The target is a GIY-YIG domain-containing protein from Streptomyces.

Target sequence: MVQNPAQFDTKLDQPEPQTDEPFPMVRVYALLDAHRRSVYIGVTAGDEEVRAYRHWVRRYDLDVQRWNPRLAEWLRSLDGPPLVSRICEAPYAQRHLVEGAAIVAYRQAGYLLPLNVRVGQRWTDEGRARIGAGMRRYRAKQRAAALAV

Starting minibinder: MSKKSKKKPSKKSFEKALKNFKKIVEIFKMVDEVMKSVKDEEDIDELDELLIDLFQAAENNNNEEVSRLKIAIKSKVKEVKKKQKQ

Computed backbone of the complex, before any changes:
């Protein structure tokens, strides 16, 4: 039995940064409904407007539907790519912590964020360990890249 | 259709929450900057563990722990920077 994976935006249809950028950044962004309310928080190593466009283009894909059915359903209800707003930039190495922190901050402020579906794995001991192991693996990649320069 | 998602938080409450989030992001950036020059794997691991702990404290809305962890991270960053100046 496989536990449901954590829903990190960078795990859905996004390549890793290229090796010639050893300390890349991500954009933290919000997708907005027609009333400009934030309904989804994500992060992307690319341009957030391009990311919003790709979300909409992929709205009928089966793997996207399985990954986040609420987001896919909402995207299918739109006449075109969703509205998007940049919140900030943050280091790529910490992208998963930053994404989670943004979601927590918005929800503590009273935003429902109905399209950010978390399957409860991040805050179990096992979920925390997986995030830590992933971050340590990426840090090893950064060290290797820094030594080669 | 449920209308829960239509309620908007107060402007001042949201601005405060966003400011607090961005302060946490500044801590993340400070650590990432130090990581560009850190060679000691134990220092890297300790900083990463502190970041994970900070995020968990923030998600649990444990403001006291968030404050302690910010201080611990800043202290560790200063220690690491001193090592790099030798």
């Amino acid at each position: 039995m496989v536990q449901n994976p954590a829903q990190f935006d960078t795990k859905l249809d996004q390549p890793e940064p290229q090796t010639d950028e050893p300390f890349p950044m991500v954009r933290v962004y919000a997708l907005l409904d027609a009333h400009r309310r934030s309904v989804y928080i994500g992060v992307t190593a690319g341009d957030e407007e391009v990311r919003a466009y790709r979300h909409w283009v992929r709205r009928y894909d089966l793997d996207v539907q399985r990954w986040n059915p609420r987001l896919a359903e909402w995207l299918r209800s739109l006449d075109g790519p969703p509205l998007v707003s940049r919140i900030c930039e943050a280091p790529y190495a910490q992208r998963h912590l930053v994404e989670g922190a943004a979601i927590v901050a918005y929800r503590q402020a009273g935003y429902l964020l109905p399209l950010n579906v978390r399957v409860g794995q991040r805050w179990t001991d096992e979920g925390r360990a997986r995030i830590g192991a992933g971050m340590r693996r990426y840090r090893a990649k950064q060290r290797a890249a820094a030594l080669a320069v | 259709m449920s209308k829960k998602s239509k309620k908007k938080p107060s402007k001042k409450s949201f601005e405060k929450a966003l400011k607090n989030f961005k302060k946490i992001v500044e801590i993340f950036k400070m650590v990432d900057e130090v990581m560009k020059s850190v060679k000691d794997e134990e220092d890297i691991d300790e900083l990463d563990e502190l970041l994970i702990d900070l995020f968990q404290a923030a998600e649990n809305n444990n403001n006291e722990e968030v404050s302690r962890l910010k201080i611990a991270i800043k202290s560790k960053v200063k220690e690491v920077k001193k090592k790099q100046k030798q």

The structures and binding effects I describe may be plausible, but all are computed and none is measured.

We begin with F21Y, and for this mutant, binding to the target probably deteriorates sharply. Phe21, in the binder's first helix, nestles among the target's Cys88, Val98, Ala101, Ala102 and Ala105. With tyrosine, the binder cannot be placed reliably. I infer that this nonpolar patch has neither room nor a partner for a hydroxyl.

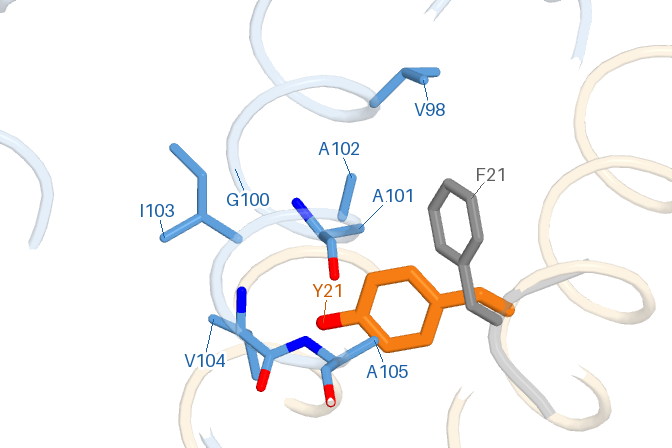
F21Y laid onto the parent's pose near Val98, Ala101, Ala102 and Ala105, with the old side chain gray, the new one orange and target residues blue. In every panel, a dashed line is a polar contact in that particular model; the discussion ignores those that don't recur across predictions.

The pair A17E and L18N is predicted to be highly detrimental to binding. In the first helix, Ala17 rests against the target's Ala109, while Leu18 grazes its Ile87 and Tyr106. Glu17 hydrogen-bonds to the target's Tyr111 instead, and Asn18 only brushes Tyr106. The binder shifts, and its Phe14 loses Tyr111. Polar side chains may disturb this hydrophobic stretch, though we cannot separate their effects.

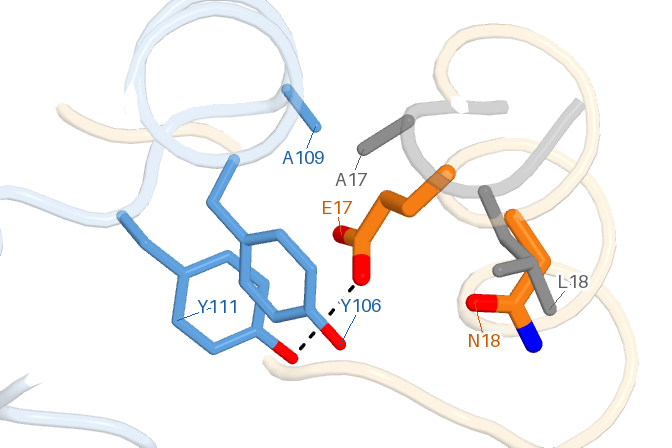
A17E and L18N near the target's Tyr106, Ala109 and Tyr111, with the old binder laid onto the new pose.

With K4G, the binder likely ranks alongside the parent. Lys4, in the N-terminal loop, only skims the target's Leu112, and glycine makes no lasting contact, so there seems little to lose.

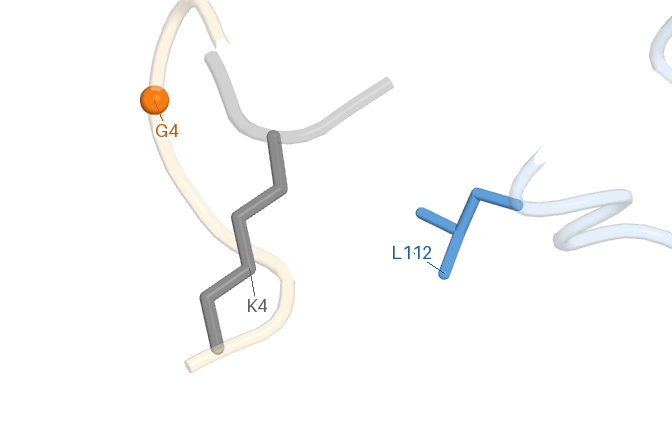
K4G beside the target's Leu112.

If I had to sum up the prediction for D53E in a word, it would be neutral. Asp53, in the binder's second helix, forms a salt bridge with the target's Arg128. The longer glutamate keeps the charge but loses the bridge, which appears dispensable, perhaps because the binder's Glu49 also pairs with that arginine.

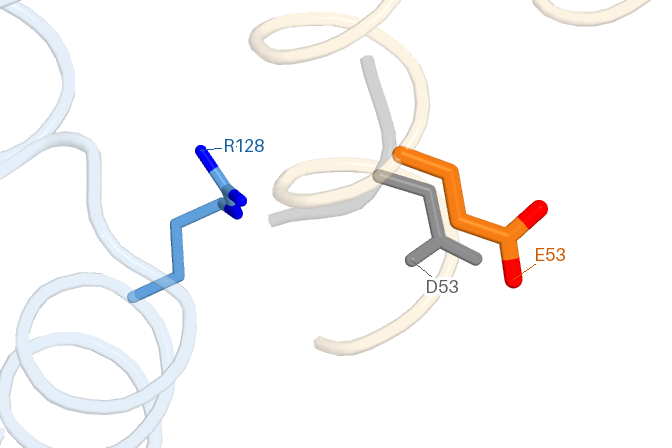
D53E beside the target's Arg128.

V31I comes out as unfavorable for predicted binding. Val31, in the first helix, lightly touches the target's Gln94, and isoleucine lightly touches its Arg139 instead. Elsewhere, the binder's Glu49 loses a salt bridge to the target's Arg136, but that also happens harmlessly with D53E. The contacts offer no clear explanation.

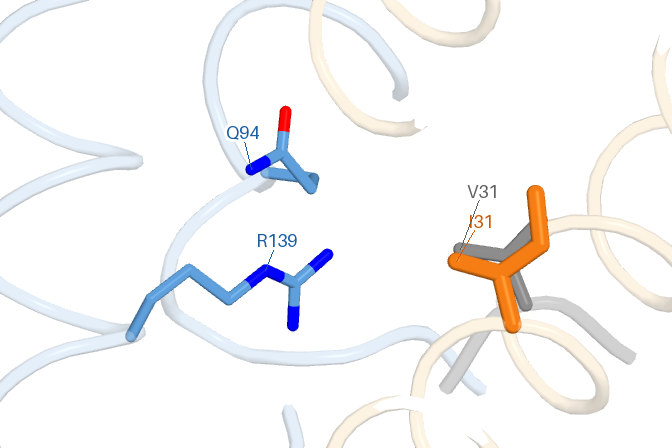
V31I with the target's Gln94 and Arg139.

For the I52Y mutant, binding probably weakens. Ile52, in the second helix, lies against the target's Leu97, Arg128 and Met135. Tyrosine trades Arg128 for Ile131, while farther along, the binder's Glu41 and Ile44 lose the target's Arg143 and Arg139, respectively. The bulky ring may nudge this helix out of place, despite some new polar contacts elsewhere.

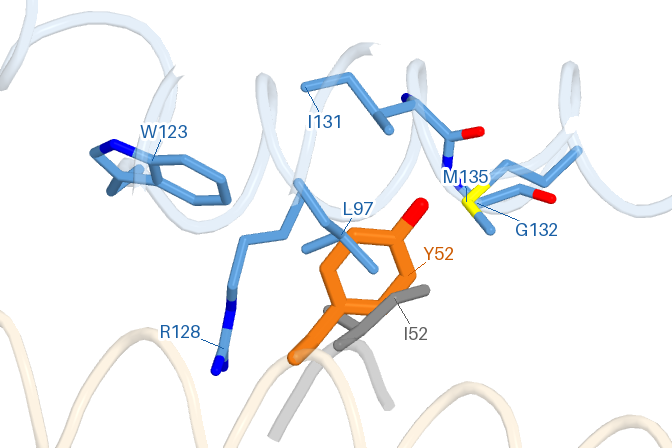
I52Y among the target's Leu97, Arg128, Ile131 and Met135.

Together, L51K and Q56F are expected to be very harmful to binding. Both sit in the second helix, where Leu51 leans on the target's Gln94 and Gln56 hydrogen-bonds to its Arg128. The mutant yields no trustworthy pose. Lysine brings positive charge toward an arginine-rich surface and phenylalanine cannot make that hydrogen bond, so either could be responsible.

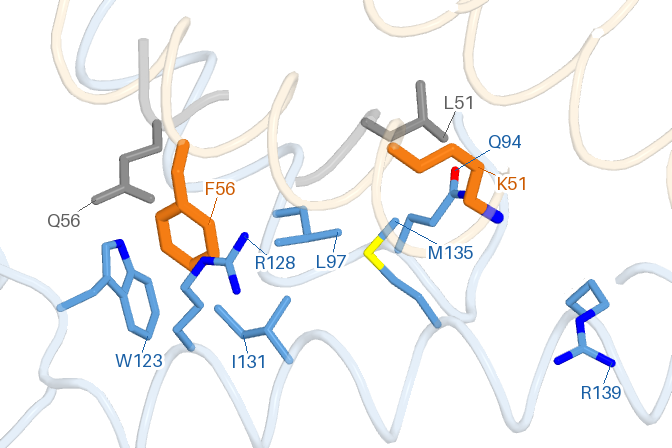
L51K and Q56F near the target's Gln94, Leu97, Trp123 and Arg128.

With L51S, the binder likely ranks above the parent. Where leucine presses against the target's Gln94, serine just brushes Gln94 and Leu97. A small, uncharged polar residue may sit more comfortably beside the glutamine, although the contacts alone do not establish why. This mutant becomes the parent.

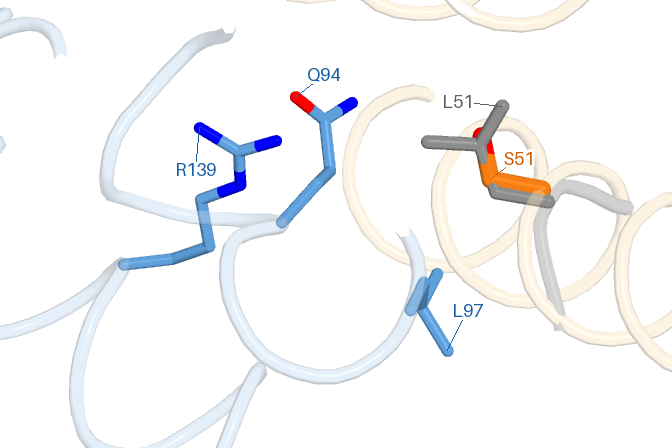
L51S with the target's Gln94, Leu97 and Arg139.

My one word for the predicted effect of V38T is neutral. Position 38 lies in the loop after the binder's first helix, and neither valine nor the similarly shaped threonine holds a contact with the target.

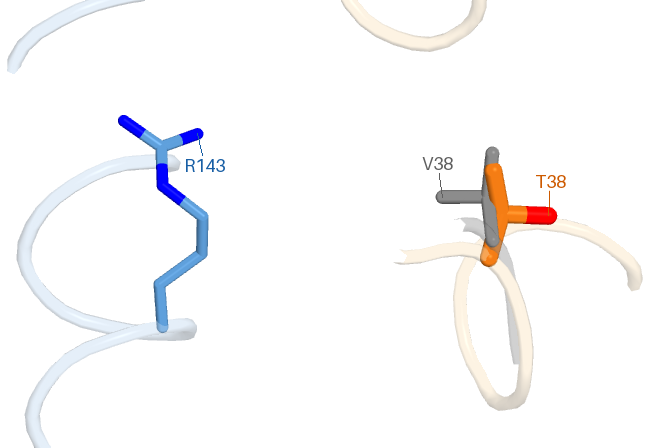
V38T near the target's Arg143.

Q56Y has essentially no effect on modelled binding. In the current parent, Gln56 rests on the target's Trp123. Tyrosine keeps that contact, reaches the target's Arg128 and hydrogen-bonds to the backbone of its Arg122. So an aromatic ring can fit here, but extra contacts need not bring a gain, and the parent keeps glutamine.

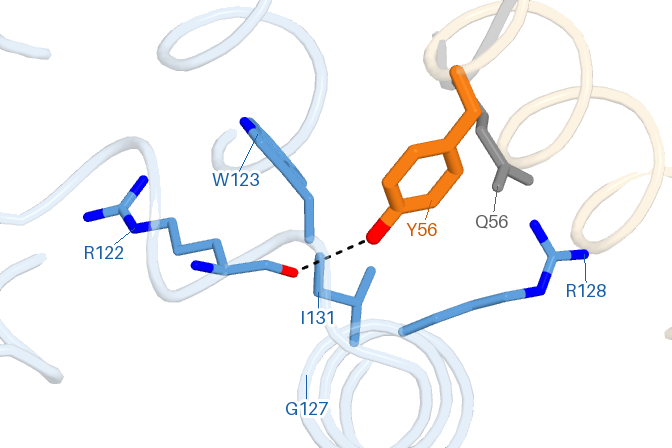
Q56Y with the target's Arg122, Trp123 and Arg128.

For the mutant carrying D32V and M35S, binding probably falls off steeply. In the first helix, Asp32 touches the target's Pro91 and forms a salt bridge with its Arg139, while Met35 lies against its Phe23 and Arg139. Val32 merely grazes the target's Val2 and Tyr138, and Ser35 hardly reaches Arg139. Losing both the charge pairing and the packing around this arginine is a plausible cause, with each replacement's share unknown.

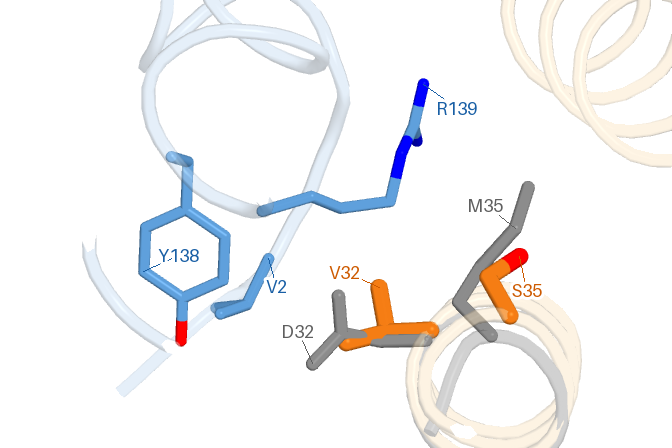
D32V and M35S near the target's Val2, Tyr138 and Arg139, with the old binder laid onto the new pose.

Combining P9L with F21V is predicted to be severely detrimental. Pro9, in the binder's N-terminal loop, sits against the target's Ala109, Gly110 and Tyr111, and leucine lets go of them. Val21 retains only the target's Ala102 from the broad patch that phenylalanine covers. Valine is presumably too small to fill that space, though the lost proline may matter too.

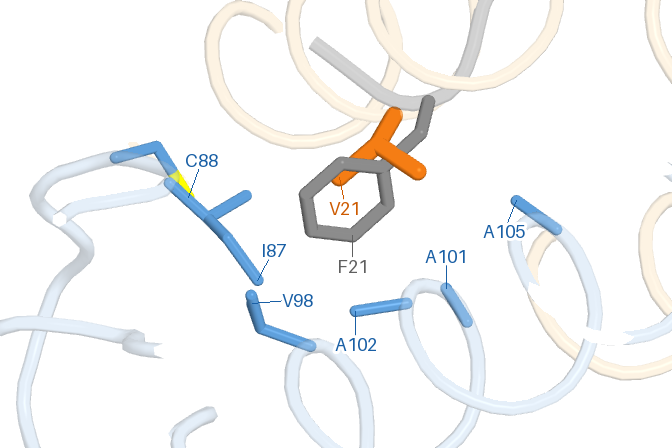
F21V among the target's Ile87, Cys88, Val98, Ala101, Ala102 and Ala105.

With D45Q and I52F, the binder likely ranks far below the parent. In the second helix, Asp45 has a glancing contact with the target's Arg136, which glutamine gives up. Phe52 keeps isoleucine's partners and adds the target's Gly132, yet the binder's Ile44 and Asp48 lose their packing against the target's Arg139. This echoes I52Y, suggesting that a ring here displaces the helix, although removing the charge at 45 may contribute.

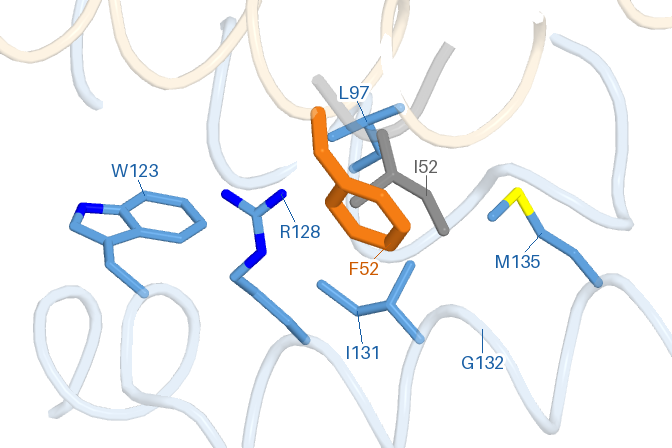
I52F among the target's Leu97, Arg128, Ile131, Gly132 and Met135.

Summing up the prediction for D32E with D48E takes two words: much worse. Asp32 and Asp48, one on each helix, both form salt bridges with the target's Arg139. The glutamates preserve these, and Glu48 adds a bridge to the target's Arg136, although the binder's Ile44 slips off Arg139. The contacts do not explain so large a drop. Perhaps longer side chains fit poorly around the shared arginine.

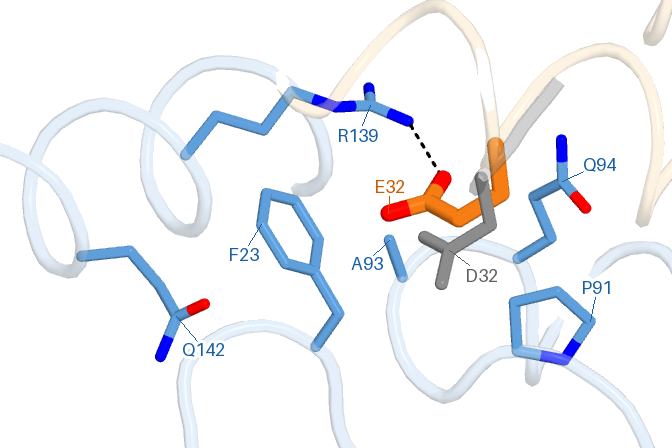
D32E with the target's Phe23, Pro91 and Arg139.

K6P leaves predicted binding about where it was. Neither lysine nor proline engages the target steadily from this spot in the N-terminal loop, which seems indifferent to the lost charge and added stiffness.

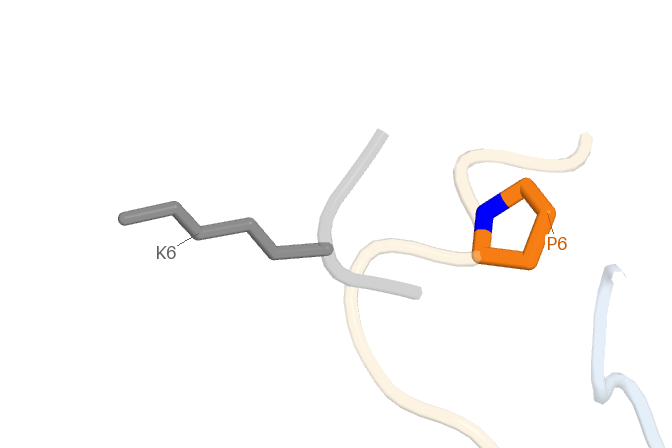
K6P with the old binder laid onto the new pose and no target residue close enough to draw.

For the mutant with E41Q and F55G, binding probably improves. Both lie in the second helix. Glu41 has no stable contact in this parent, whereas Gln41 hydrogen-bonds to the target's Arg143. Phe55 covers the target's Leu97, Gly100, Ala101, Arg122 and Trp123, while glycine only skims Leu97 and Trp123. Meanwhile, the binder's Gln56 and Asn61 gain hydrogen bonds to the target's Arg128 and Gln108, respectively, and its Glu59 reaches the target's Gly100. Removing the ring may let the helix settle closer, but neither replacement is tested alone. Both are kept.

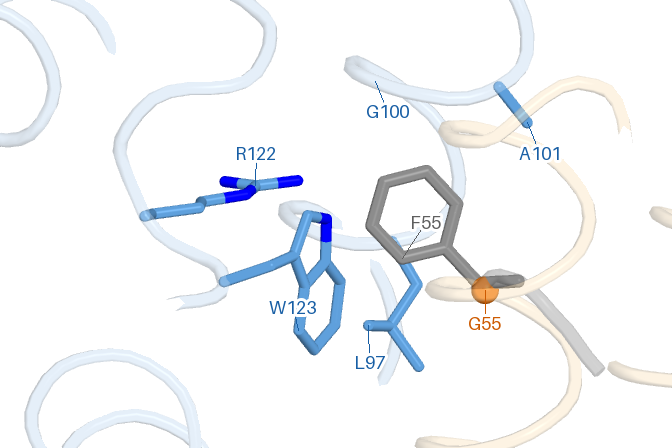
F55G with the target's Leu97, Gly100, Ala101, Arg122 and Trp123.

That mutant is the best design overall. It carries E41Q, L51S and F55G, has a confidently modelled interface, and is predicted to bind far better than the starting design.

Final sequence: MSKKSKKKPSKKSFEKALKNFKKIVEIFKMVDEVMKSVKDQEDIDELDELSIDLGQAAENNNNEEVSRLKIAIKSKVKEVKKKQKQ

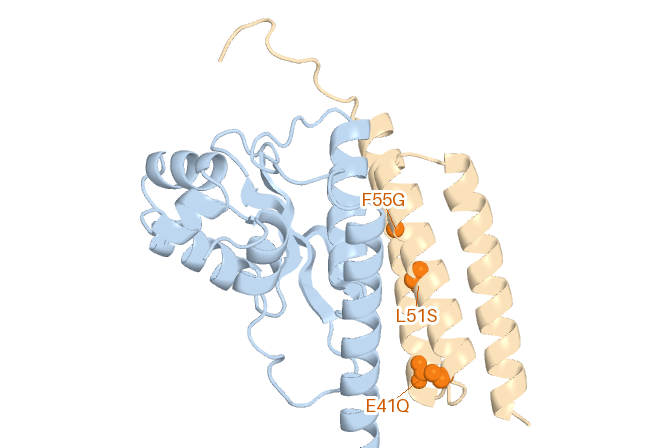
The final complex, with the target pale blue, the binder pale orange and side chains that differ from the start as orange spheres.

So what does this target want? Along the binder's first helix, the predictions favor hydrophobic side chains, above all Phe21 on the patch around the target's Val98, Ala101 and Ala102, where even an added hydroxyl is costly. The binder's Pro9, Phe14 and Phe28 extend that surface. Around the target's Arg139, they favor short acids at binder positions 32 and 48, supported by Met35 and Ile44.

In the second helix, the predictions favor a branched aliphatic residue at 52, against the target's Ile131 and Met135, a small serine at 51, and glycine at 55 together with glutamine at 41. The binder's Gln56, Glu59 and Asn61 supply hydrogen bonds, while positions 4, 6 and 38 tolerate the replacements tried.

The predictions argue against a ring at 52 and a larger residue at 31. With less certainty, because these changes come in pairs, they also disfavor polar residues at 17 and 18, lysine at 51, and removing or lengthening the acids at Arg139. Throughout, how well a side chain fits appears to matter more than how many contacts it adds.